# Substitutions in a minibinder against a Uma2 family endonuclease

The target was a Uma2 family endonuclease from Chromatiaceae.

Target sequence: MRSKPPDRRCLTMPSGRSSMTVAAQTLPRMDPEAFLAFERDAECRHELVDGYLFAMTGASARHGEILANLLAAIHTHLRGGPCRVYGSNLKIRVEDDFFYPDLFVRCGQDQGDPYFKTDPLLIIEIHSPNTQRYDRGDKRLAYQRLDSLRDYVLIHQDAPLVEAFRRHDIGWYNQARIIRGPDGLLELPSIGLTIALADLYA

Starting minibinder: RESLAELIKKLASISQMSPEEKKELAEQIADYINSPPNKEAFKELNKVYPGFFGSRSSAIPYLKWLVKKLKQ

Co-folded model of the target and the binder:
Amino acid sequence: MRSKPPDRRCLTMPSGRSSMTVAAQTLPRMDPEAFLAFERDAECRHELVDGYLFAMTGASARHGEILANLLAAIHTHLRGGPCRVYGSNLKIRVEDDFFYPDLFVRCGQDQGDPYFKTDPLLIIEIHSPNTQRYDRGDKRLAYQRLDSLRDYVLIHQDAPLVEAFRRHDIGWYNQARIIRGPDGLLELPSIGLTIALADLYA
Amino acid sequence: RESLAELIKKLASISQMSPEEKKELAEQIADYINSPPNKEAFKELNKVYPGFFGSRSSAIPYLKWLVKKLKQ
């Protein structure tokens, strides 16, 4: 029972680019500079993909609970070191595309733009049913073009199920490592942290 | 006057438009932006471009960008 759809006041891509009409693909594309100016004054957050805007929808309470558990565990683990964790309100830029991952970690000196980063070490996305294919497909491939990225993690919000994609010396593993059930352990090698799924889903 | 949806459809041919045609289109779109809210115009727009524009308030920043772009 869904009482209300996500906020329809913003441009959306509900199930990846395949849901955008051919008619919409004929509209003028934004470049990064135009997008950053647009996004500064926008009523809601948007991602920019292939020059088109895609509005971010509101998240469920379950999404928020999982995100809070992740942020707490990762923040505590990173304290005192060179890395920082960020929640869902800071952009990652990949070439001319801009995304708002649910969580990312970045390390080292930060002399870049305060409103977007290009060098995450770790990205975590928390799926809704509507975003699963996009987060596993085109969005993952976009993030994997970032030279800095070592871990990309997809968390299912409705069951203890996590997909972890990892980068090794010569590229990305094709298949995710699948972690299932409350006794499962999510390893985040890039930051040296292991989180029990029971704690993630608490 | 032409509906907002009809105006936006003309953007598919923007590279073939003269500067005068672009200016006229920009003025027509700006009229919708500067007019009192028109729910029916945005409802029609969303039938043509499902999932793209959303509400008037979410669409207006993109439409303002289009007007500026058309005026060169």

All structures and binding effects described here were predicted by computation, not measured.

## Trial 1: F52M

Methionine replaced F52 in a loop of the starting binder, which had no reliably modelled position on the target and so no assignable contacts. The substitution was expected to reduce affinity. The variant could not be placed reliably either, leaving the result unexplained, and the starting design remained the current lead.

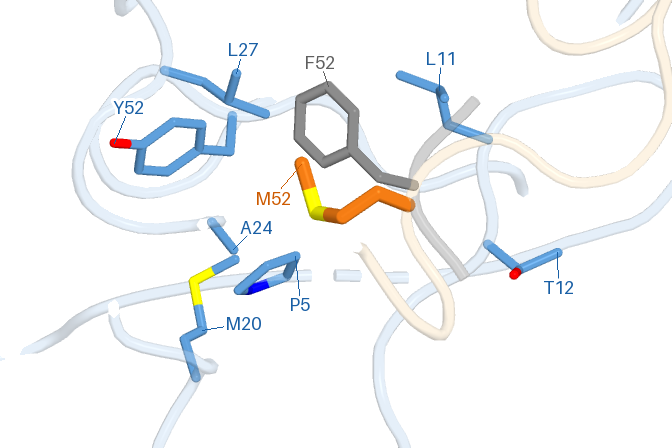
F52M near target L11, M20, A24, L27 and Y52, with the old side chain in gray, the new one in orange and target residues in blue. Each close-up shows one of several predicted models, with close polar atoms joined by dashes; only those that persist from model to model count as bonds in the text.

## Trial 2: P61M

Binder P61, in helix 4 and likewise without defined contacts, became methionine. This was expected to enhance affinity, and the variant became the current lead. The binder now took up a defined position, with M61 against target F38, E39, H46 and L53. A flexible nonpolar side chain probably suited this partly hydrophobic patch, and removing proline may also have steadied the helix.

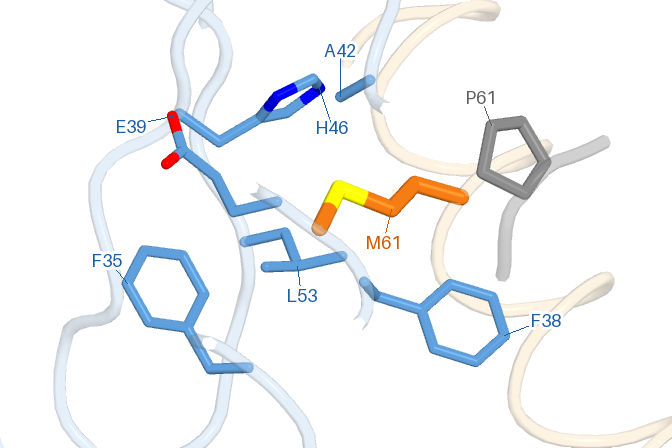
P61M beside target F38, E39, H46 and L53.

## Trial 3: Y62N

The neighboring binder residue, Y62, hydrogen-bonded to the backbone of target P28 and was changed to asparagine. A large reduction in affinity was expected, so tyrosine stayed. The variant no longer had a dependable binding position. Asparagine was probably too short to reach the same backbone, and it lacked the broad packing surface of a ring.

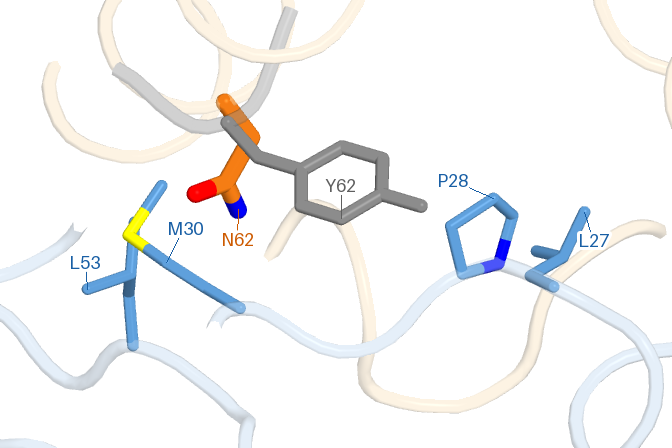
Y62N superimposed on the earlier design's pose, near target L27, P28, M30 and L53.

## Trial 4: F52H

In the current lead, loop residue F52 rested against target A24, L27 and Y52. Its replacement by histidine was expected to enhance affinity and was kept. Of those partners, H52 retained only L27, and binder S55 lost a hydrogen bond to the backbone of target R9. These losses did not explain the gain. Given the earlier methionine result, a ring with polar atoms may have suited the site better than a purely nonpolar side chain.

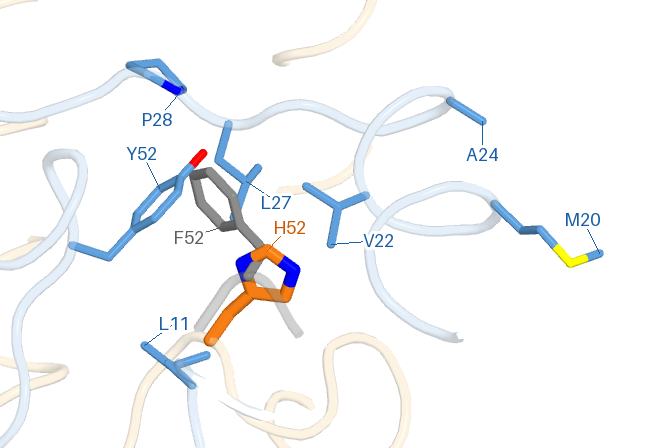
F52H with target A24, L27 and Y52.

## Trial 5: I14R

Arginine replaced I14, a residue of binder helix 1 that made no consistent contact with the target. Affinity was expected to rise, and the substitution was carried forward. R14 hydrogen-bonded to the backbone of target T26 and lay against target P28, while binder L11 lost its contact with that proline. Arginine's length and hydrogen-bond donors probably let it reach a backbone carbonyl that isoleucine could not use.

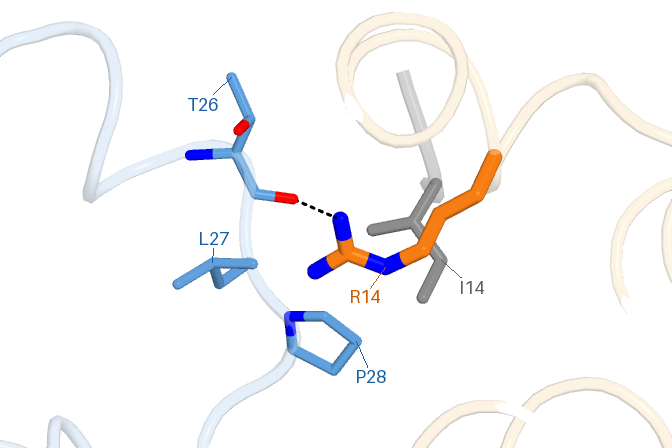
I14R alongside target T26, L27 and P28.

## Trial 6: S58D

Binder S58, in helix 4, only grazed target F38, A42, E43 and H46. Aspartate in its place was expected to enhance affinity and entered the current lead. D58 fitted against target A42, E43 and H46 and hydrogen-bonded to the backbone of E43 and C44, while binder S55 gained a hydrogen bond to E43. Backbone NH groups are good partners for a carboxylate, which may explain why an acid was favored so close to a glutamate.

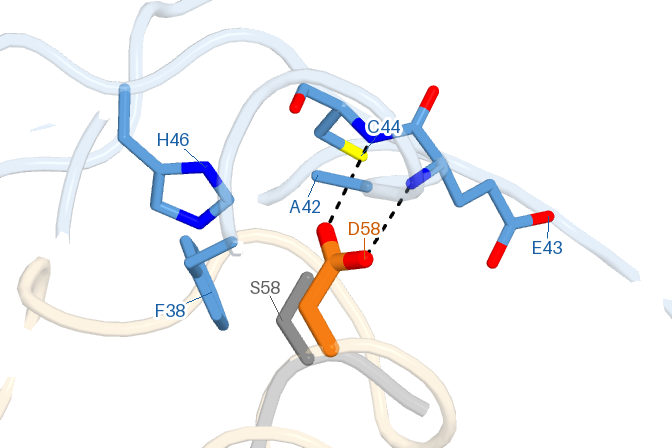
S58D among target F38, A42, E43, C44 and H46.

## Trial 7: G54S

Binder loop residue G54, whose backbone hydrogen-bonded to target H46, was changed to serine. The variant was expected to have reduced affinity and was set aside. S54 paired its backbone with that of target L11 instead.

The effects spread across the interface. Binder H52 gained a backbone hydrogen bond with target A55, Y62 shifted from target L27 to F38, and W65 met target R29, while binder A12 and Y49 lost their contacts with target T26. This mixed exchange offered no single cause for the result.

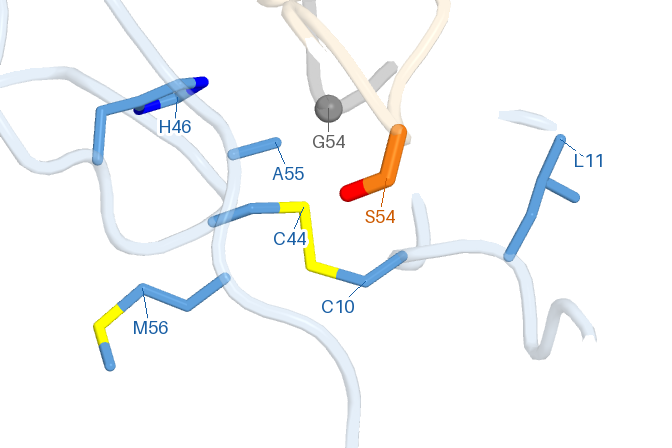
G54S near target L11, C44, H46 and A55.

## Trial 8: D58N

Asparagine replaced binder D58, which touched target A42, E43 and H46 and bonded to the backbone of E43 and C44. The substitution was expected to reduce affinity, and aspartate was retained. N58 kept the hydrogen bond to E43 but lost the packing against it, along with the bond to C44. Exchanging a charged acceptor for a neutral amide probably made a poorer match to the target's backbone donors.

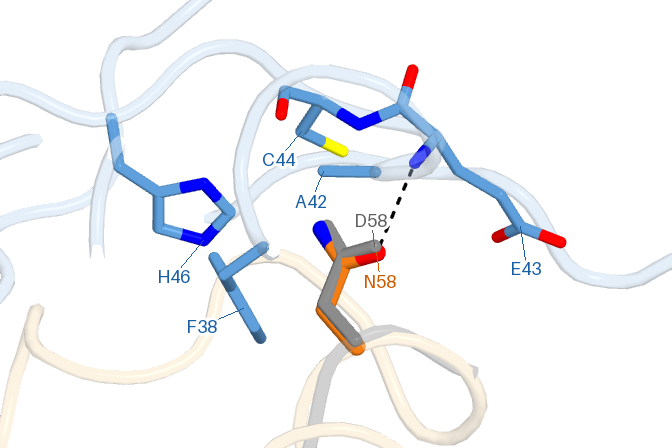
D58N beside target A42, E43, C44 and H46.

## Trial 9: G54A

Binder G54, with its backbone bond to target H46, became alanine. Expected affinity was essentially unchanged, so the current lead kept glycine. A54 touched target C10, M13 and C44 and formed a backbone hydrogen bond with target L11. Binder H52 gained backbone pairing with target A55 and Y62 met target F38, but A12 left target T26. The new contacts may simply have offset those lost at H46 and T26.

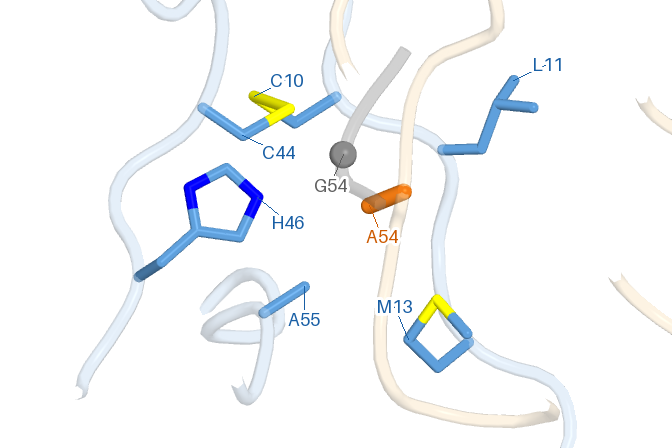
G54A with target C10, L11, M13, C44 and H46.

## Trial 10: F53I

Isoleucine replaced F53, a binder loop residue resting on target L53. Enhanced affinity was expected, and this variant became the current lead. I53 preserved the contact, while binder H52 now also touched target L53 and paired with the backbone of target A55. Binder Y49 moved its hydrogen bond from target T26 to the L53 backbone, and Y62 lost contact with target L27. The smaller, branched side chain probably let the loop settle more closely along the target strand.

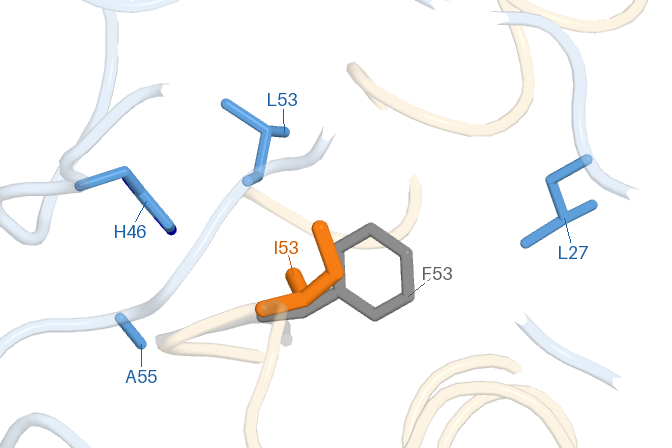
F53I near target L27, H46, L53 and A55.

## Trial 11: L11R and F42L

Binder L11, in helix 1 and only brushing target T26 and L27, became arginine. At the same time binder F42, in helix 3 and touching the target's own L11, became leucine. Together they were expected to reduce affinity sharply, and neither was kept. No reliable binding position remained. The added charge or the lost ring might have disturbed the binder's fold or its interface, but their effects could not be separated.

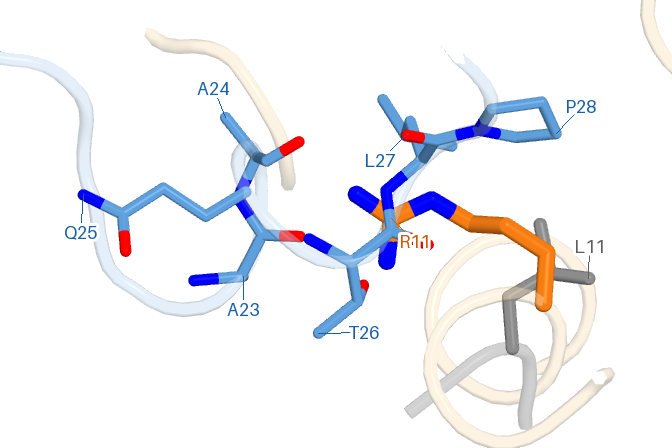
L11R superimposed on the earlier design's pose, near target T26, L27 and P28.

## Trial 12: N38A

N38, in binder helix 3, had no persistent target contact and was changed to alanine. Affinity was expected to fall, and the current lead stood. A38 made no lasting contact either, so the interface gave no explanation. Asparagine may have played a structural role within the binder.

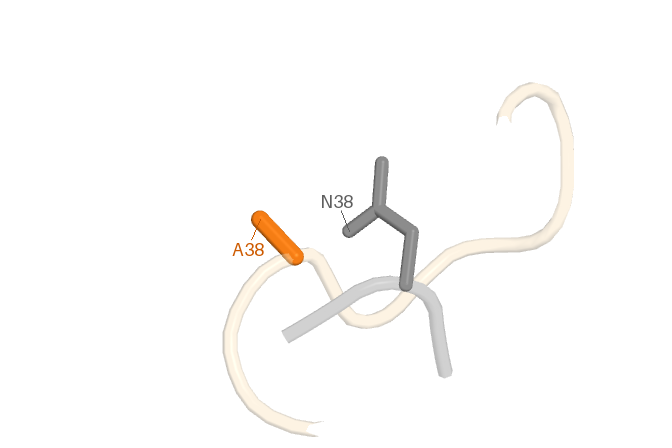
N38A, with no target residue close enough to be drawn.

## Trial 13: P36H and G54A

Histidine replaced binder loop residue P36, which had no regular target partner. Alanine also replaced G54, whose backbone by now bonded to target L11 and H46. The pair was expected to enhance affinity, and both substitutions were adopted.

H36 found no stable contact, A54 traded the hydrogen bonds for packing against target C44, and binder S55 stopped packing against target E43. These changes did not readily explain the gain. G54A alone had been neutral, which hinted at a role for H36, but that trial preceded F53I and could not settle the credit.

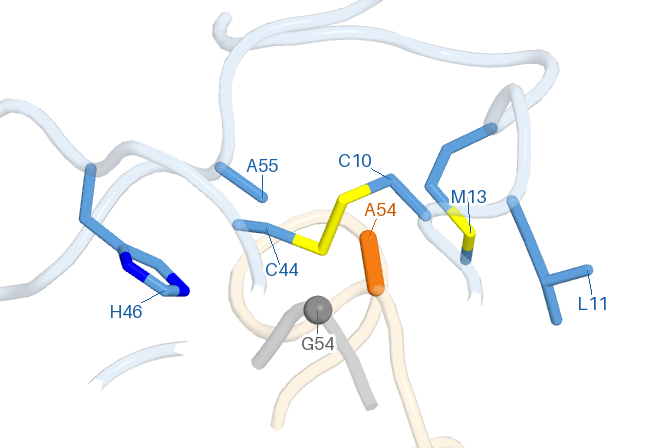
G54A among target L11, M13, C44 and H46.

## Trial 14: D58N and W65M

In binder helix 4, asparagine replaced D58, still engaged with target A42, E43, C44 and H46, and methionine replaced W65, which lay across target P28, R29 and M30. A large drop in affinity was expected, and the pair was discarded. N58 preserved aspartate's contacts this time, whereas M65 reached only M30. Losing the broad indole surface probably contributed, although D58N alone had already been unfavorable and W65M was never isolated.

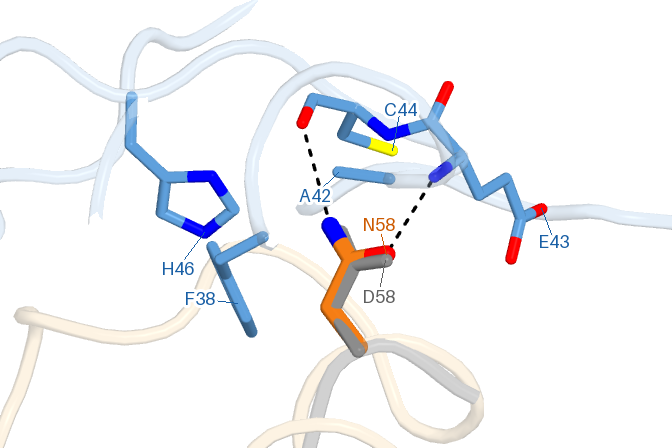
D58N with target F38, A42, E43, C44 and H46.

## Trial 15: D58F

Binder D58, hydrogen-bonded to the backbone of target E43 and C44, was changed to phenylalanine. This was expected to reduce affinity greatly, so aspartate remained. F58 lay against target F38, A42, H46 and L53, but the bonds to the backbone disappeared. Binder S55 and S57 also lost their hydrogen bonds to target E43, and I53 left target L53. New contacts from binder G51 to target A55 and from A54 to target H46 apparently could not make up for the lost polar network.

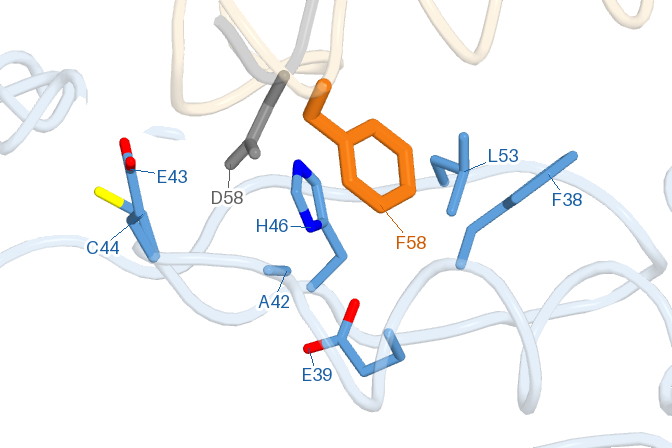
D58F beside target F38, A42, E43, C44, H46 and L53.

## The final design

The best design came from trial 13 and carried I14R, P36H, F52H, F53I, G54A, S58D and P61M. It had a confidently modelled interface, and its expected affinity was far greater than that of the starting binder.

Final sequence: RESLAELIKKLASRSQMSPEEKKELAEQIADYINSHPNKEAFKELNKVYPGHIASRSDAIMYLKWLVKKLKQ

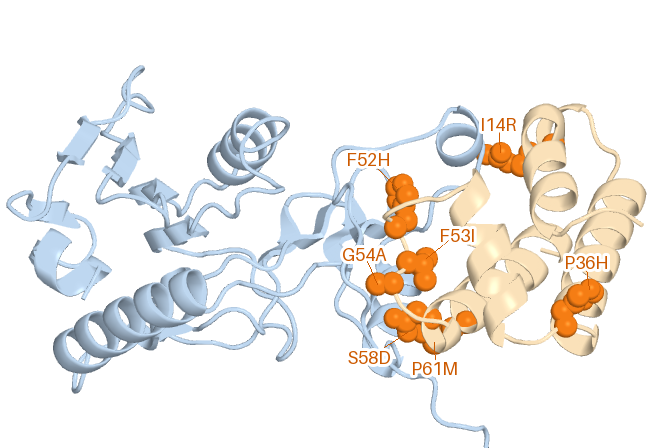
The final complex, with the target in pale blue, the binder in pale orange and side chains that differ from the start as orange spheres.

## What this target wanted from a binder

The predictions favored an interface carried by binder helix 4 and the loop before it. Position 58 called for aspartate, directed at the backbone of target E43 and C44 and supported by binder S55 and S57. Beside it, large side chains covered mostly nonpolar surface: methionine at 61 against target F38, tyrosine at 62 against target M30, F38 and L53, and tryptophan at 65 across target P28 to M30.

In the loop, histidine at 52 and isoleucine at 53 were preferred to phenylalanine. With binder Y49, they lay along the target strand from L53 to A55, combining packing with hydrogen bonds to its backbone. Position 54 accepted glycine or alanine, and arginine at 14 extended the interface to target T26 and P28.

The predictions argued against proline at 61, methionine at 52, serine at 54, asparagine at 62 and, at 58, a neutral amide or especially a phenyl ring. The pairs L11R with F42L and D58N with W65M were strongly disfavored, and N38A showed that even a residue without lasting target contacts could matter to predicted affinity.